# A nanobody against a WYL domain-containing protein

The starting design is a nanobody that sits with CDR1 against a target helix, CDR2 beside a target loop, and CDR3 spanning both.

The target, a WYL domain-containing protein from the Terrabacteria group: MSDPKVELARQVFKALWEAGPQGLDRDALAHALGVGDREMREAVELCAKLSARPSVAGAKPEVVGFDPMTRRYHIANSPEQADRIMAYALSYIRSSLERVLAYREARTLRWGDSEMPQTIQQALFEAENSMRRWR

The starting binder: QVQLQESGGGVVGPGGSLRLACAFSGRTSSFFLTAWFRQTPGEERDFVAAIYWSDGDTSYGDFVEGRFTITRDNAKNTVNLQMNFLKPEDTADYYCAASLFPNNYEDYDYWGQGTQVTVSS

Here is the predicted structure of the unmutated complex.
């Protein structure tokens, strides 16, 4: 209860649970939380992580996220909805990795690879491997 | 302002039955999961049974072995625990609880005061 990020994640769950199967669109969820879009999205991400790994006895994992078919946020009501939520999240990850690899290409073309920090080089290697795995 | 009150505890012989009830007062619209726990002095609480507030899906602690049934009565705003084939080791304080979130460091949000069940030979 002392962590405001966790409290906001709890409020995401409460709002979606009370809304029932139809969920809430982006504006309705942000309004229910009393926060802007960025803070709402961060709260949804934390809610999703905590809900997937339940800790209270008797609780089962829940899939919380955005369903592109309904254009709303849900606590998933079926495996098919959970799959759509997961696929949407994967598409965002893929898009982000593509952008990072574009950054590396531009850096190389403009300044070459000299003096690139080893931590960045390792992360780029992992990003390229991830892109190949998800083709 | 949510309050939980257990009832139905008592003394019964081995093999007997008891029905516990948990009455809720206040706002229950955000309840995710309701449950029964039990505790004997000097021991940690044991999970007995839980029921999803929305669809009535249930789970049970391993020691229950089909002897207990958790149900929800929306009209009465209660959650009940039917206990059959009671054994002396079922002797404990029984508590109802409600949680609003699935990951709360194993801690339910609201707790009742408890009701004693004694199974005596």
């Amino acid at each position: 209860m002392s962590d405001p990020k966790v409290e906001l994640a709890r409020q995401v769950f409460k709002a979606l649970w009370e809304a029932g199967p139809q969920g809430l669109d982006r504006d309705a969820l942000a309004h229910a939380l009393g926060v802007g879009d960025r803070e709402m999205r961060e709260a949804v991400e934390l809610c999703a992580k905590l809900s997937a790994r339940p800790s209270v006895a008797g609780a089962k994992p829940e899939v919380v996220g955005f369903d592109p078919m309904t254009r709303r946020y849900h606590i998933a009501n079926s495996p098919e909805q959970a799959d759509r939520i997961m696929a949407y999240a994967l598409s965002y990850i893929r898009s982000s990795l593509e952008r990072v690899l574009a950054y590396r290409e531009a850096r190389t073309l403009r300044w070459g690879d000299s003096e690139m920090p080893q931590t960045i080089q390792q992360a780029l290697f992992e990003a390229e491997n991830s892109m190949r795995r998800w083709r | 302002q949510v309050q939980l009150q257990e009832s139905g505890g008592g003394v019964v012989g081995p093999g007997g039955s008891l029905r516990l009830a948990c009455a809720f007062s206040g706002r229950t619209s955000s309840f995710f999961l309701t449950a029964w726990f039990r505790q004997t002095p000097g021991e940690e609480r044991d999970f007995v049974a839980a029921i999803y507030w929305s669809d009535g899906d249930t789970s049970y602690g391993d020691f229950v072995e089909g002897r207990f049934t958790i149900t929800r009565d929306n009209a009465k705003n209660t959650v009940n625990l039917q206990m059959n084939f009671l054994k002396p080791e079922d002797t404990a304080d029984y508590y109802c609880a409600a949680s609003l979130f699935p990951n709360n460091y194993e801690d339910y949000d609201y707790w009742g005061q408890g009701t004693q069940v004694t199974v005596s030979s």

None of these binders has been made or assayed; all structures and outcomes are computed. Numbering runs sequentially along each chain, not by an antibody scheme. Each round modifies the current lead, the best design so far. Residues belong to the binder unless introduced as the target's.

## CDR1 and the target surface beneath it

Q: In round 1, would F31W disrupt binding? The backbone of F31 hydrogen-bonds to target W17.

A: Yes, predicted binding suffers. W31 makes no lasting contact, and S30 leaves target K14. The larger ring may shift CDR1.

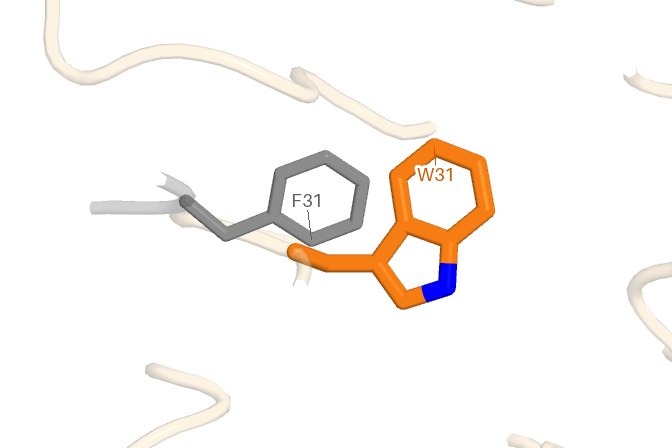
F31W, old side chain gray and new orange, with no target residue (blue in other close-ups) near enough to draw. The close-ups each come from a single predicted structure, whose polar contacts are dashed; the text follows the consensus of the predictions, so the two can differ.

Q: S29 hydrogen-bonds to target E18. Would swapping the current lead for S29T improve our hit?

A: No, a setback is predicted. T29 only grazes target E18; its added methyl may spoil the hydrogen-bond geometry.

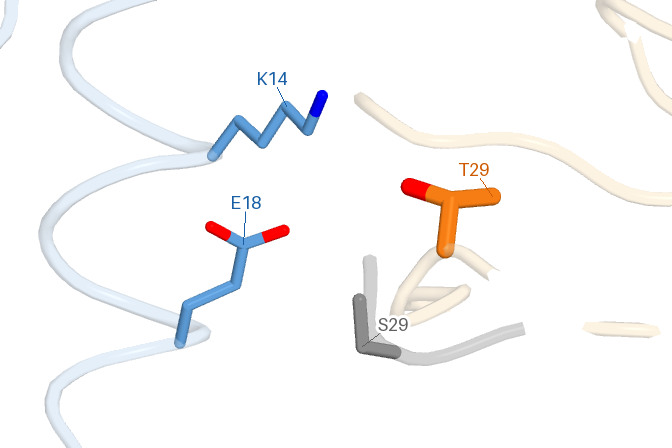
S29T with target K14 and E18.

Q: L33 rests on target G58 and A59. Does L33I strengthen the binder's hold?

A: No, modelled binding gets weaker. I33 keeps both contacts and some packing appears elsewhere, but S30 leaves target K14 and Y105 loses its bond to target S55. Branching nearer the backbone may nudge the loops.

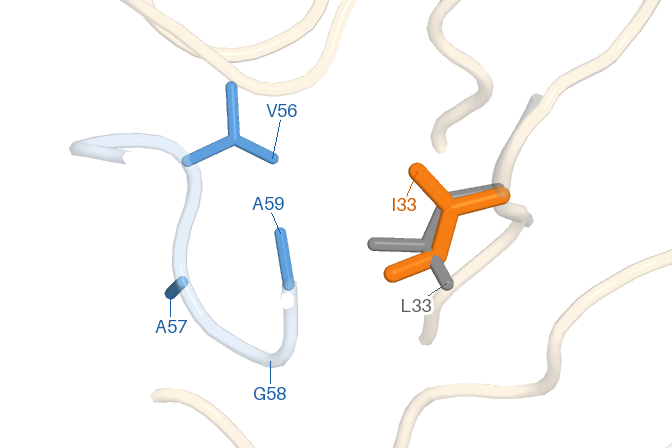
L33I with target V56 through A59.

Q: Is F31I worth it, where the backbone bonds to target W17?

A: Probably, yes. A gain in binding is predicted, and this becomes the current lead. The bond survives, while S30 and F32 lose packing against target E18 and E62, respectively. Contacts don't explain the gain, though the contrast with tryptophan suggests less bulk suits this position.

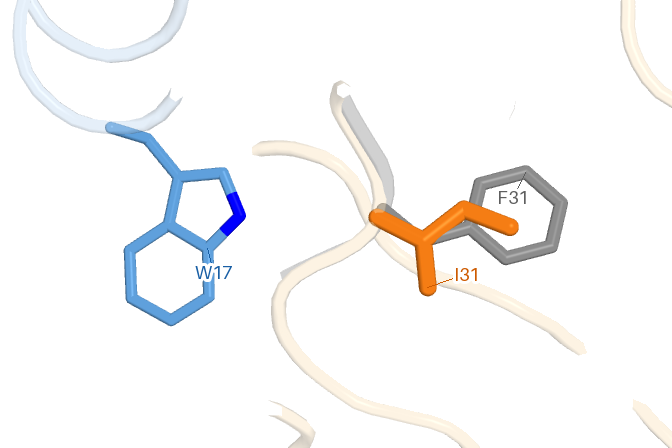
F31I with target W17.

## Along the target's S55 to E62 loop

Q: I31 bonds to target W17, A50 grazes target G58, and E106 leans on target S55 with a backbone bond. Would I31M, A50E and E106G together hurt the grip?

A: Yes, predicted binding weakens sharply, with no reliable bound arrangement. A buried charge at position 50 is one possible cause.

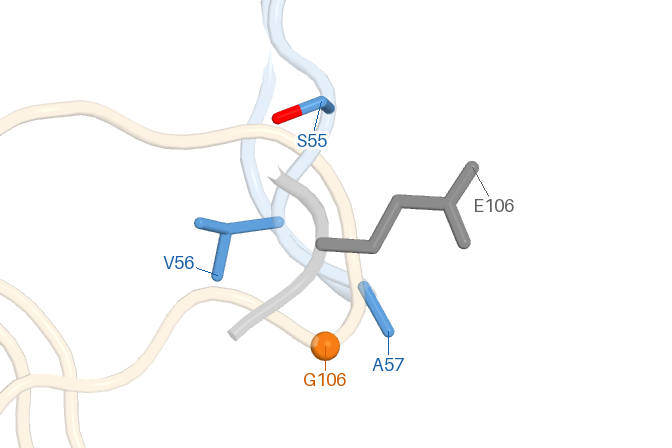
E106G, laid onto the earlier design's pose, with target S55, V56 and A57.

Q: F32 lies against target F13 and W17, L33 against target G58 and A59, and E106 against target S55. Does combining F32Y, L33A and E106G weaken or strengthen the association?

A: It strengthens it in the model, and the current lead now carries these substitutions plus F31I. Y32 keeps the aromatic contacts, adds target A59 and E62, and hydrogen-bonds to the target's E62 and K60 backbone; Y52 loses its bond to that backbone. A33 retains target G58, and G106 keeps its backbone bond. The new hydroxyl plausibly helps, but no substitution is tested alone.

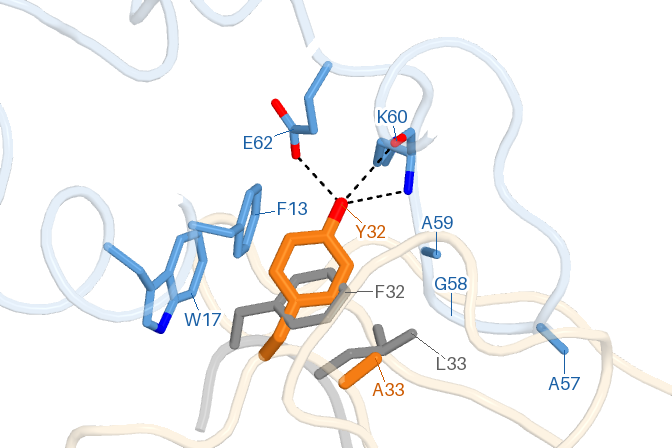
F32Y and L33A with target F13, W17, G58, K60 and E62.

## CDR2 and the tip of CDR3

Q: S30 touches target K14; Y52 meets target W17, K60 and E62; N103 hydrogen-bonds to target L50, R53 and S55. Would S30H, Y52D and N103Y disrupt binding?

A: Yes, severe disruption is predicted, and no convincing complex emerges. Aspartate may repel target E62, and tyrosine may not fit asparagine's bonding network.

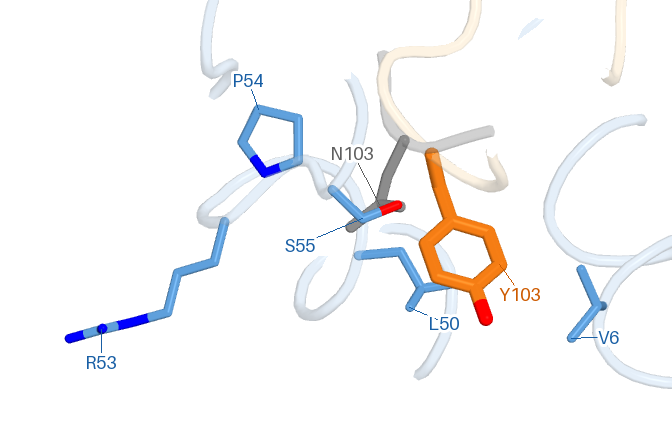
N103Y with target L50, R53 and S55.

Q: S59 skims target A57 and G58, F101 nestles against target R10, F13 and L50, and D109 salt-bridges target R10. Would S59R, F101W and D109Y improve our hit?

A: No, a large setback is predicted, and the binder's placement becomes uncertain. Removing the acidic partner of target R10 may contribute.

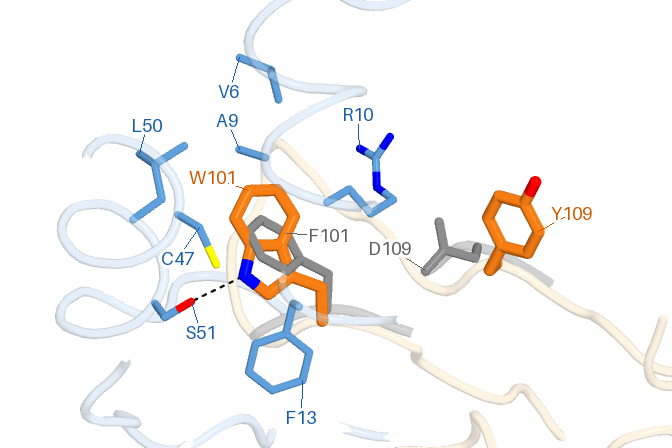
F101W and D109Y with target R10, F13 and L50.

Q: G56 has no lasting target contact. Does G56D strengthen the hold?

A: No, predicted binding stays roughly where it was, and the substitution is not kept. D56 also finds no partner, probably explaining the indifference.

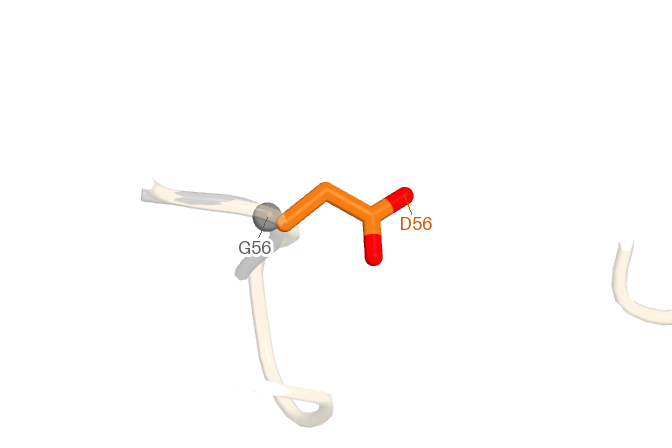
G56D, with no target residue near enough to draw.

Q: Are Y52K, F101W and N103D worth it? Y52 bonds to target E62, F101 meets target R10, F13 and L50, and N103 bonds to target L50, R53 and S55.

A: Probably not; binding is predicted to fall steeply. K52 salt-bridges target E62 and W101 reaches further, to target V6, A9 and S51. However, K52 gives up target K60, and D103 loses the bonds to the target's L50 and R53 backbone, likely because aspartate lacks asparagine's donor group. New contacts need not repay lost ones.

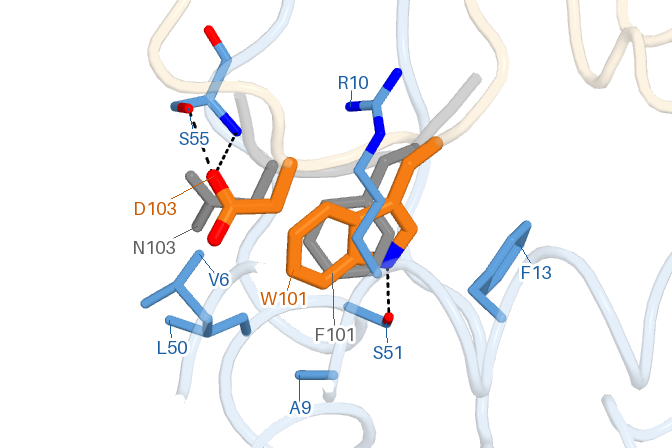
F101W and N103D with target R10, F13, L50, S51 and S55.

## The flanks of CDR1

Q: R27 salt-bridges target E18 beside target K14, S29 bonds to target E18, and A33 touches target G58. Would R27D, S29N and A33H hurt the grip?

A: Yes, the expected weakening is large, with no dependable binding mode. Aspartate may repel target E18, and histidine may crowd the target loop.

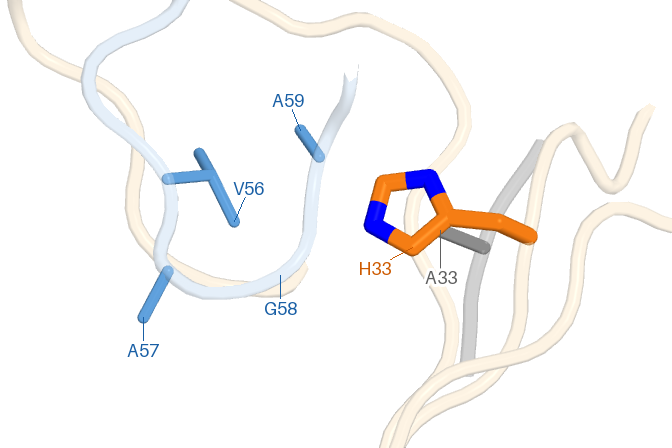
A33H with target V56 through A59.

## The far side of CDR3

Q: L100 brushes target R10 and F13, G106 bonds to target S55, and Y108 covers target V56 while bonding to the target's A57 backbone. Do L100N, G106K and Y108D weaken or strengthen the association?

A: They weaken it greatly in the model. N100 remains peripheral, K106 loses contact, and D108 salt-bridges target R10 but sits near acidic target E7. Releasing the target loop probably outweighs the new bridge.

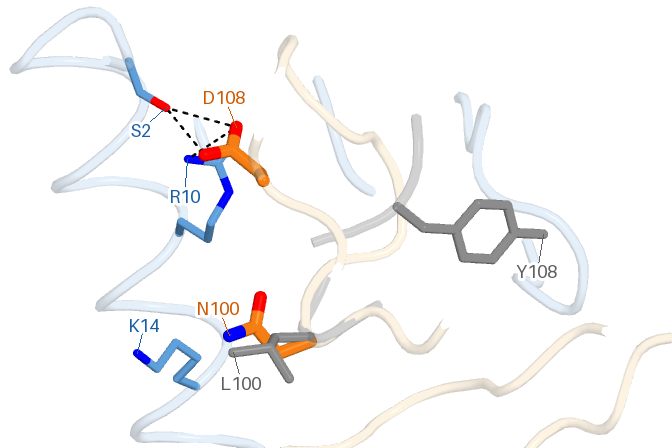
Y108D and L100N, with the old binder laid onto the new pose, beside target S2, R10 and K14.

Q: Y105 touches target M1, and its backbone bonds to target S55. Would Y105P disrupt binding?

A: Yes, predicted binding drops. Proline has no backbone NH to donate, which likely explains why it only brushes target S55. N103 also loses its bond to that serine, and N104 its bond to target R10.

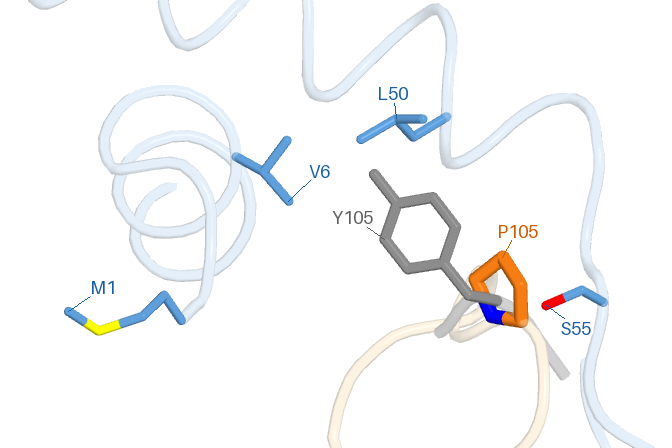
Y105P with target M1, V6, L50 and S55.

Q: Y108 holds target V56 and A57. Would switching to Y108R improve our hit?

A: No, a setback is expected. Arginine preserves both the packing and the hydrogen bond, so contacts leave the loss unexplained.

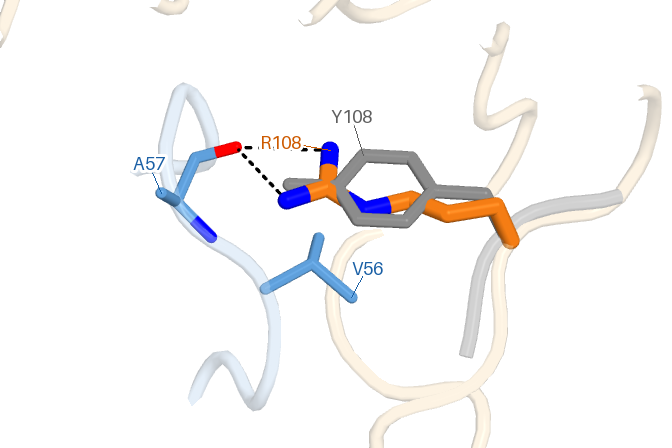
Y108R with target V56 and A57.

## Contacts across the three CDRs

Q: Y52 lies against target W17 and K60 and bonds to target E62. Does Y52F strengthen the hold?

A: No, computed binding gets weaker. The ring contacts persist but the hydrogen bond disappears, suggesting that the hydroxyl itself matters.

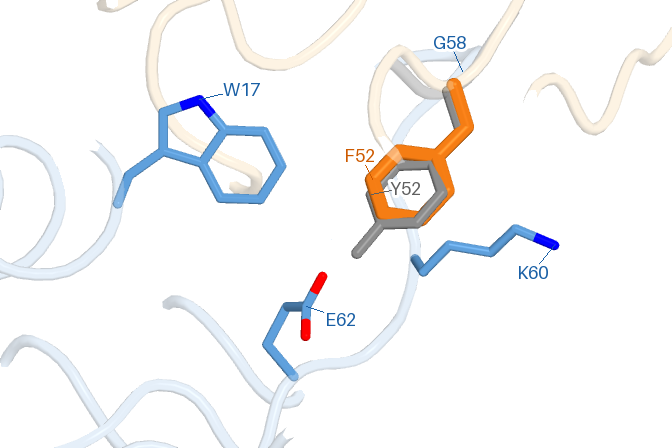
Y52F with target W17, G58, K60 and E62.

Q: The backbone of G106 bonds to target S55. Is G106L worth it?

A: Probably not; binding is predicted to fall. The bond remains, leucine adds no contact, and N103 loses packing against target R53. Glycine may let this turn settle more easily.

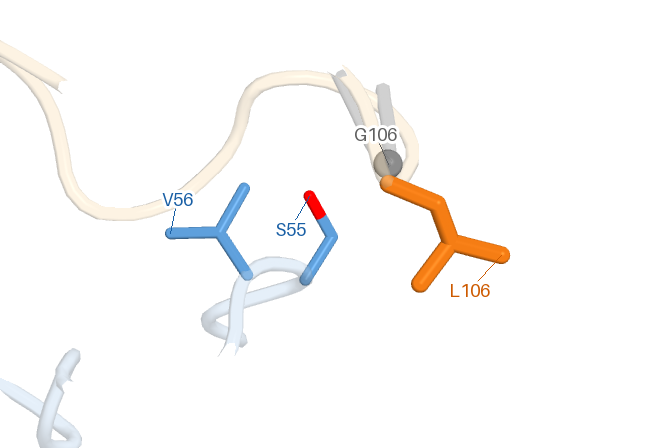
G106L with target S55 and V56.

Q: S30 touches target K14, I31 bonds to target W17, and P102 fits among target F13, S51 and P54, bonding backbone to backbone with target S55. Would S30N, I31F and P102I hurt the grip?

A: Yes, predicted binding is far weaker, and no trustworthy complex forms. I31F reverses an earlier gain, and losing proline may unsettle CDR3, but their shares are unknown.

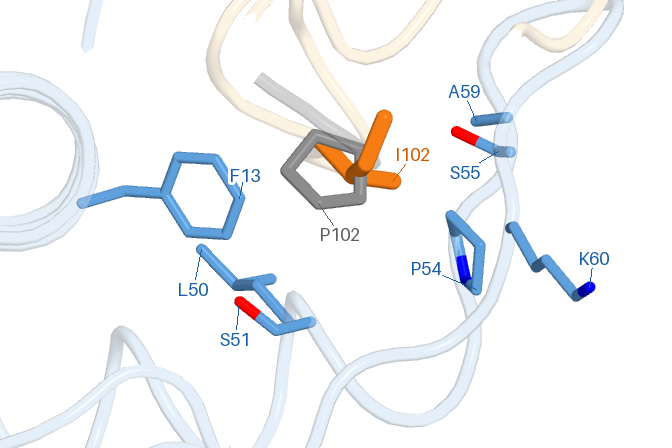
P102I with target F13, S51, P54 and S55.

Q: R27 pairs with target E18, N104 bonds to target R10 and S55, and Y105 contacts target M1 and S55. Do R27G, N104S and Y105H weaken or strengthen the association?

A: They weaken the modelled association substantially. S104 keeps both bonds, but G27 loses the salt bridge and H105 leaves target M1. Either loss could contribute.

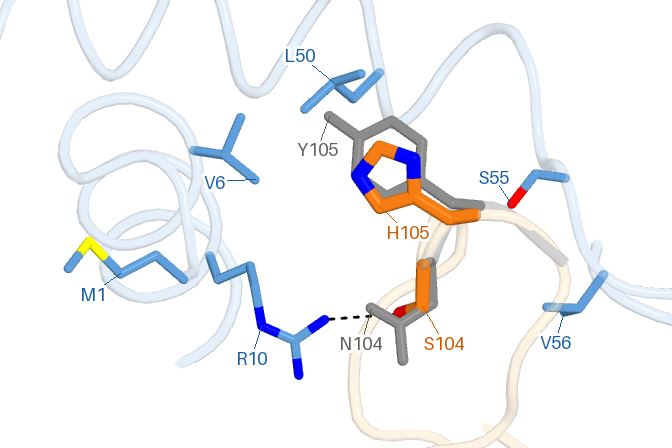
N104S and Y105H with target M1, R10 and S55.

## The whole interface

The best design comes from round 6 and carries F31I, F32Y, L33A and E106G. It is predicted to bind far better than the start, with moderate confidence in its interface.

Its sequence: QVQLQESGGGVVGPGGSLRLACAFSGRTSSIYATAWFRQTPGEERDFVAAIYWSDGDTSYGDFVEGRFTITRDNAKNTVNLQMNFLKPEDTADYYCAASLFPNNYGDYDYWGQGTQVTVSS

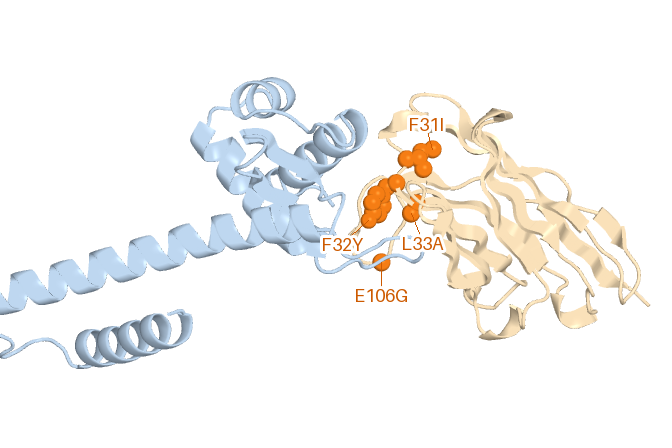
The final complex, target pale blue and binder pale orange, with side chains that differ from the start as orange spheres.

The predictions favor tyrosines at binder positions 32 and 52, with rings against target W17 and hydrogen bonds to target E62. They prefer isoleucine to large aromatics at 31, serine to threonine at 29, and glycine to leucine at 106; alanine is accommodated at 33.

In CDR3, the favored design sets F101 and P102 against target F13, gathers hydrogen bonds from positions 102 through 106 around target S55, and lays Y108 over target V56. R27 and D109 supply opposite charges for target E18 and R10. Support for keeping R27, F101, P102, N103 and D109 is less direct, since each changes only alongside other residues.

The predictions argue against proline at 105, arginine at 108, dropping the hydroxyl at 52, and combinations that put acids near target E18 or E62 or trade the target loop's hydrogen bonds for new contacts elsewhere.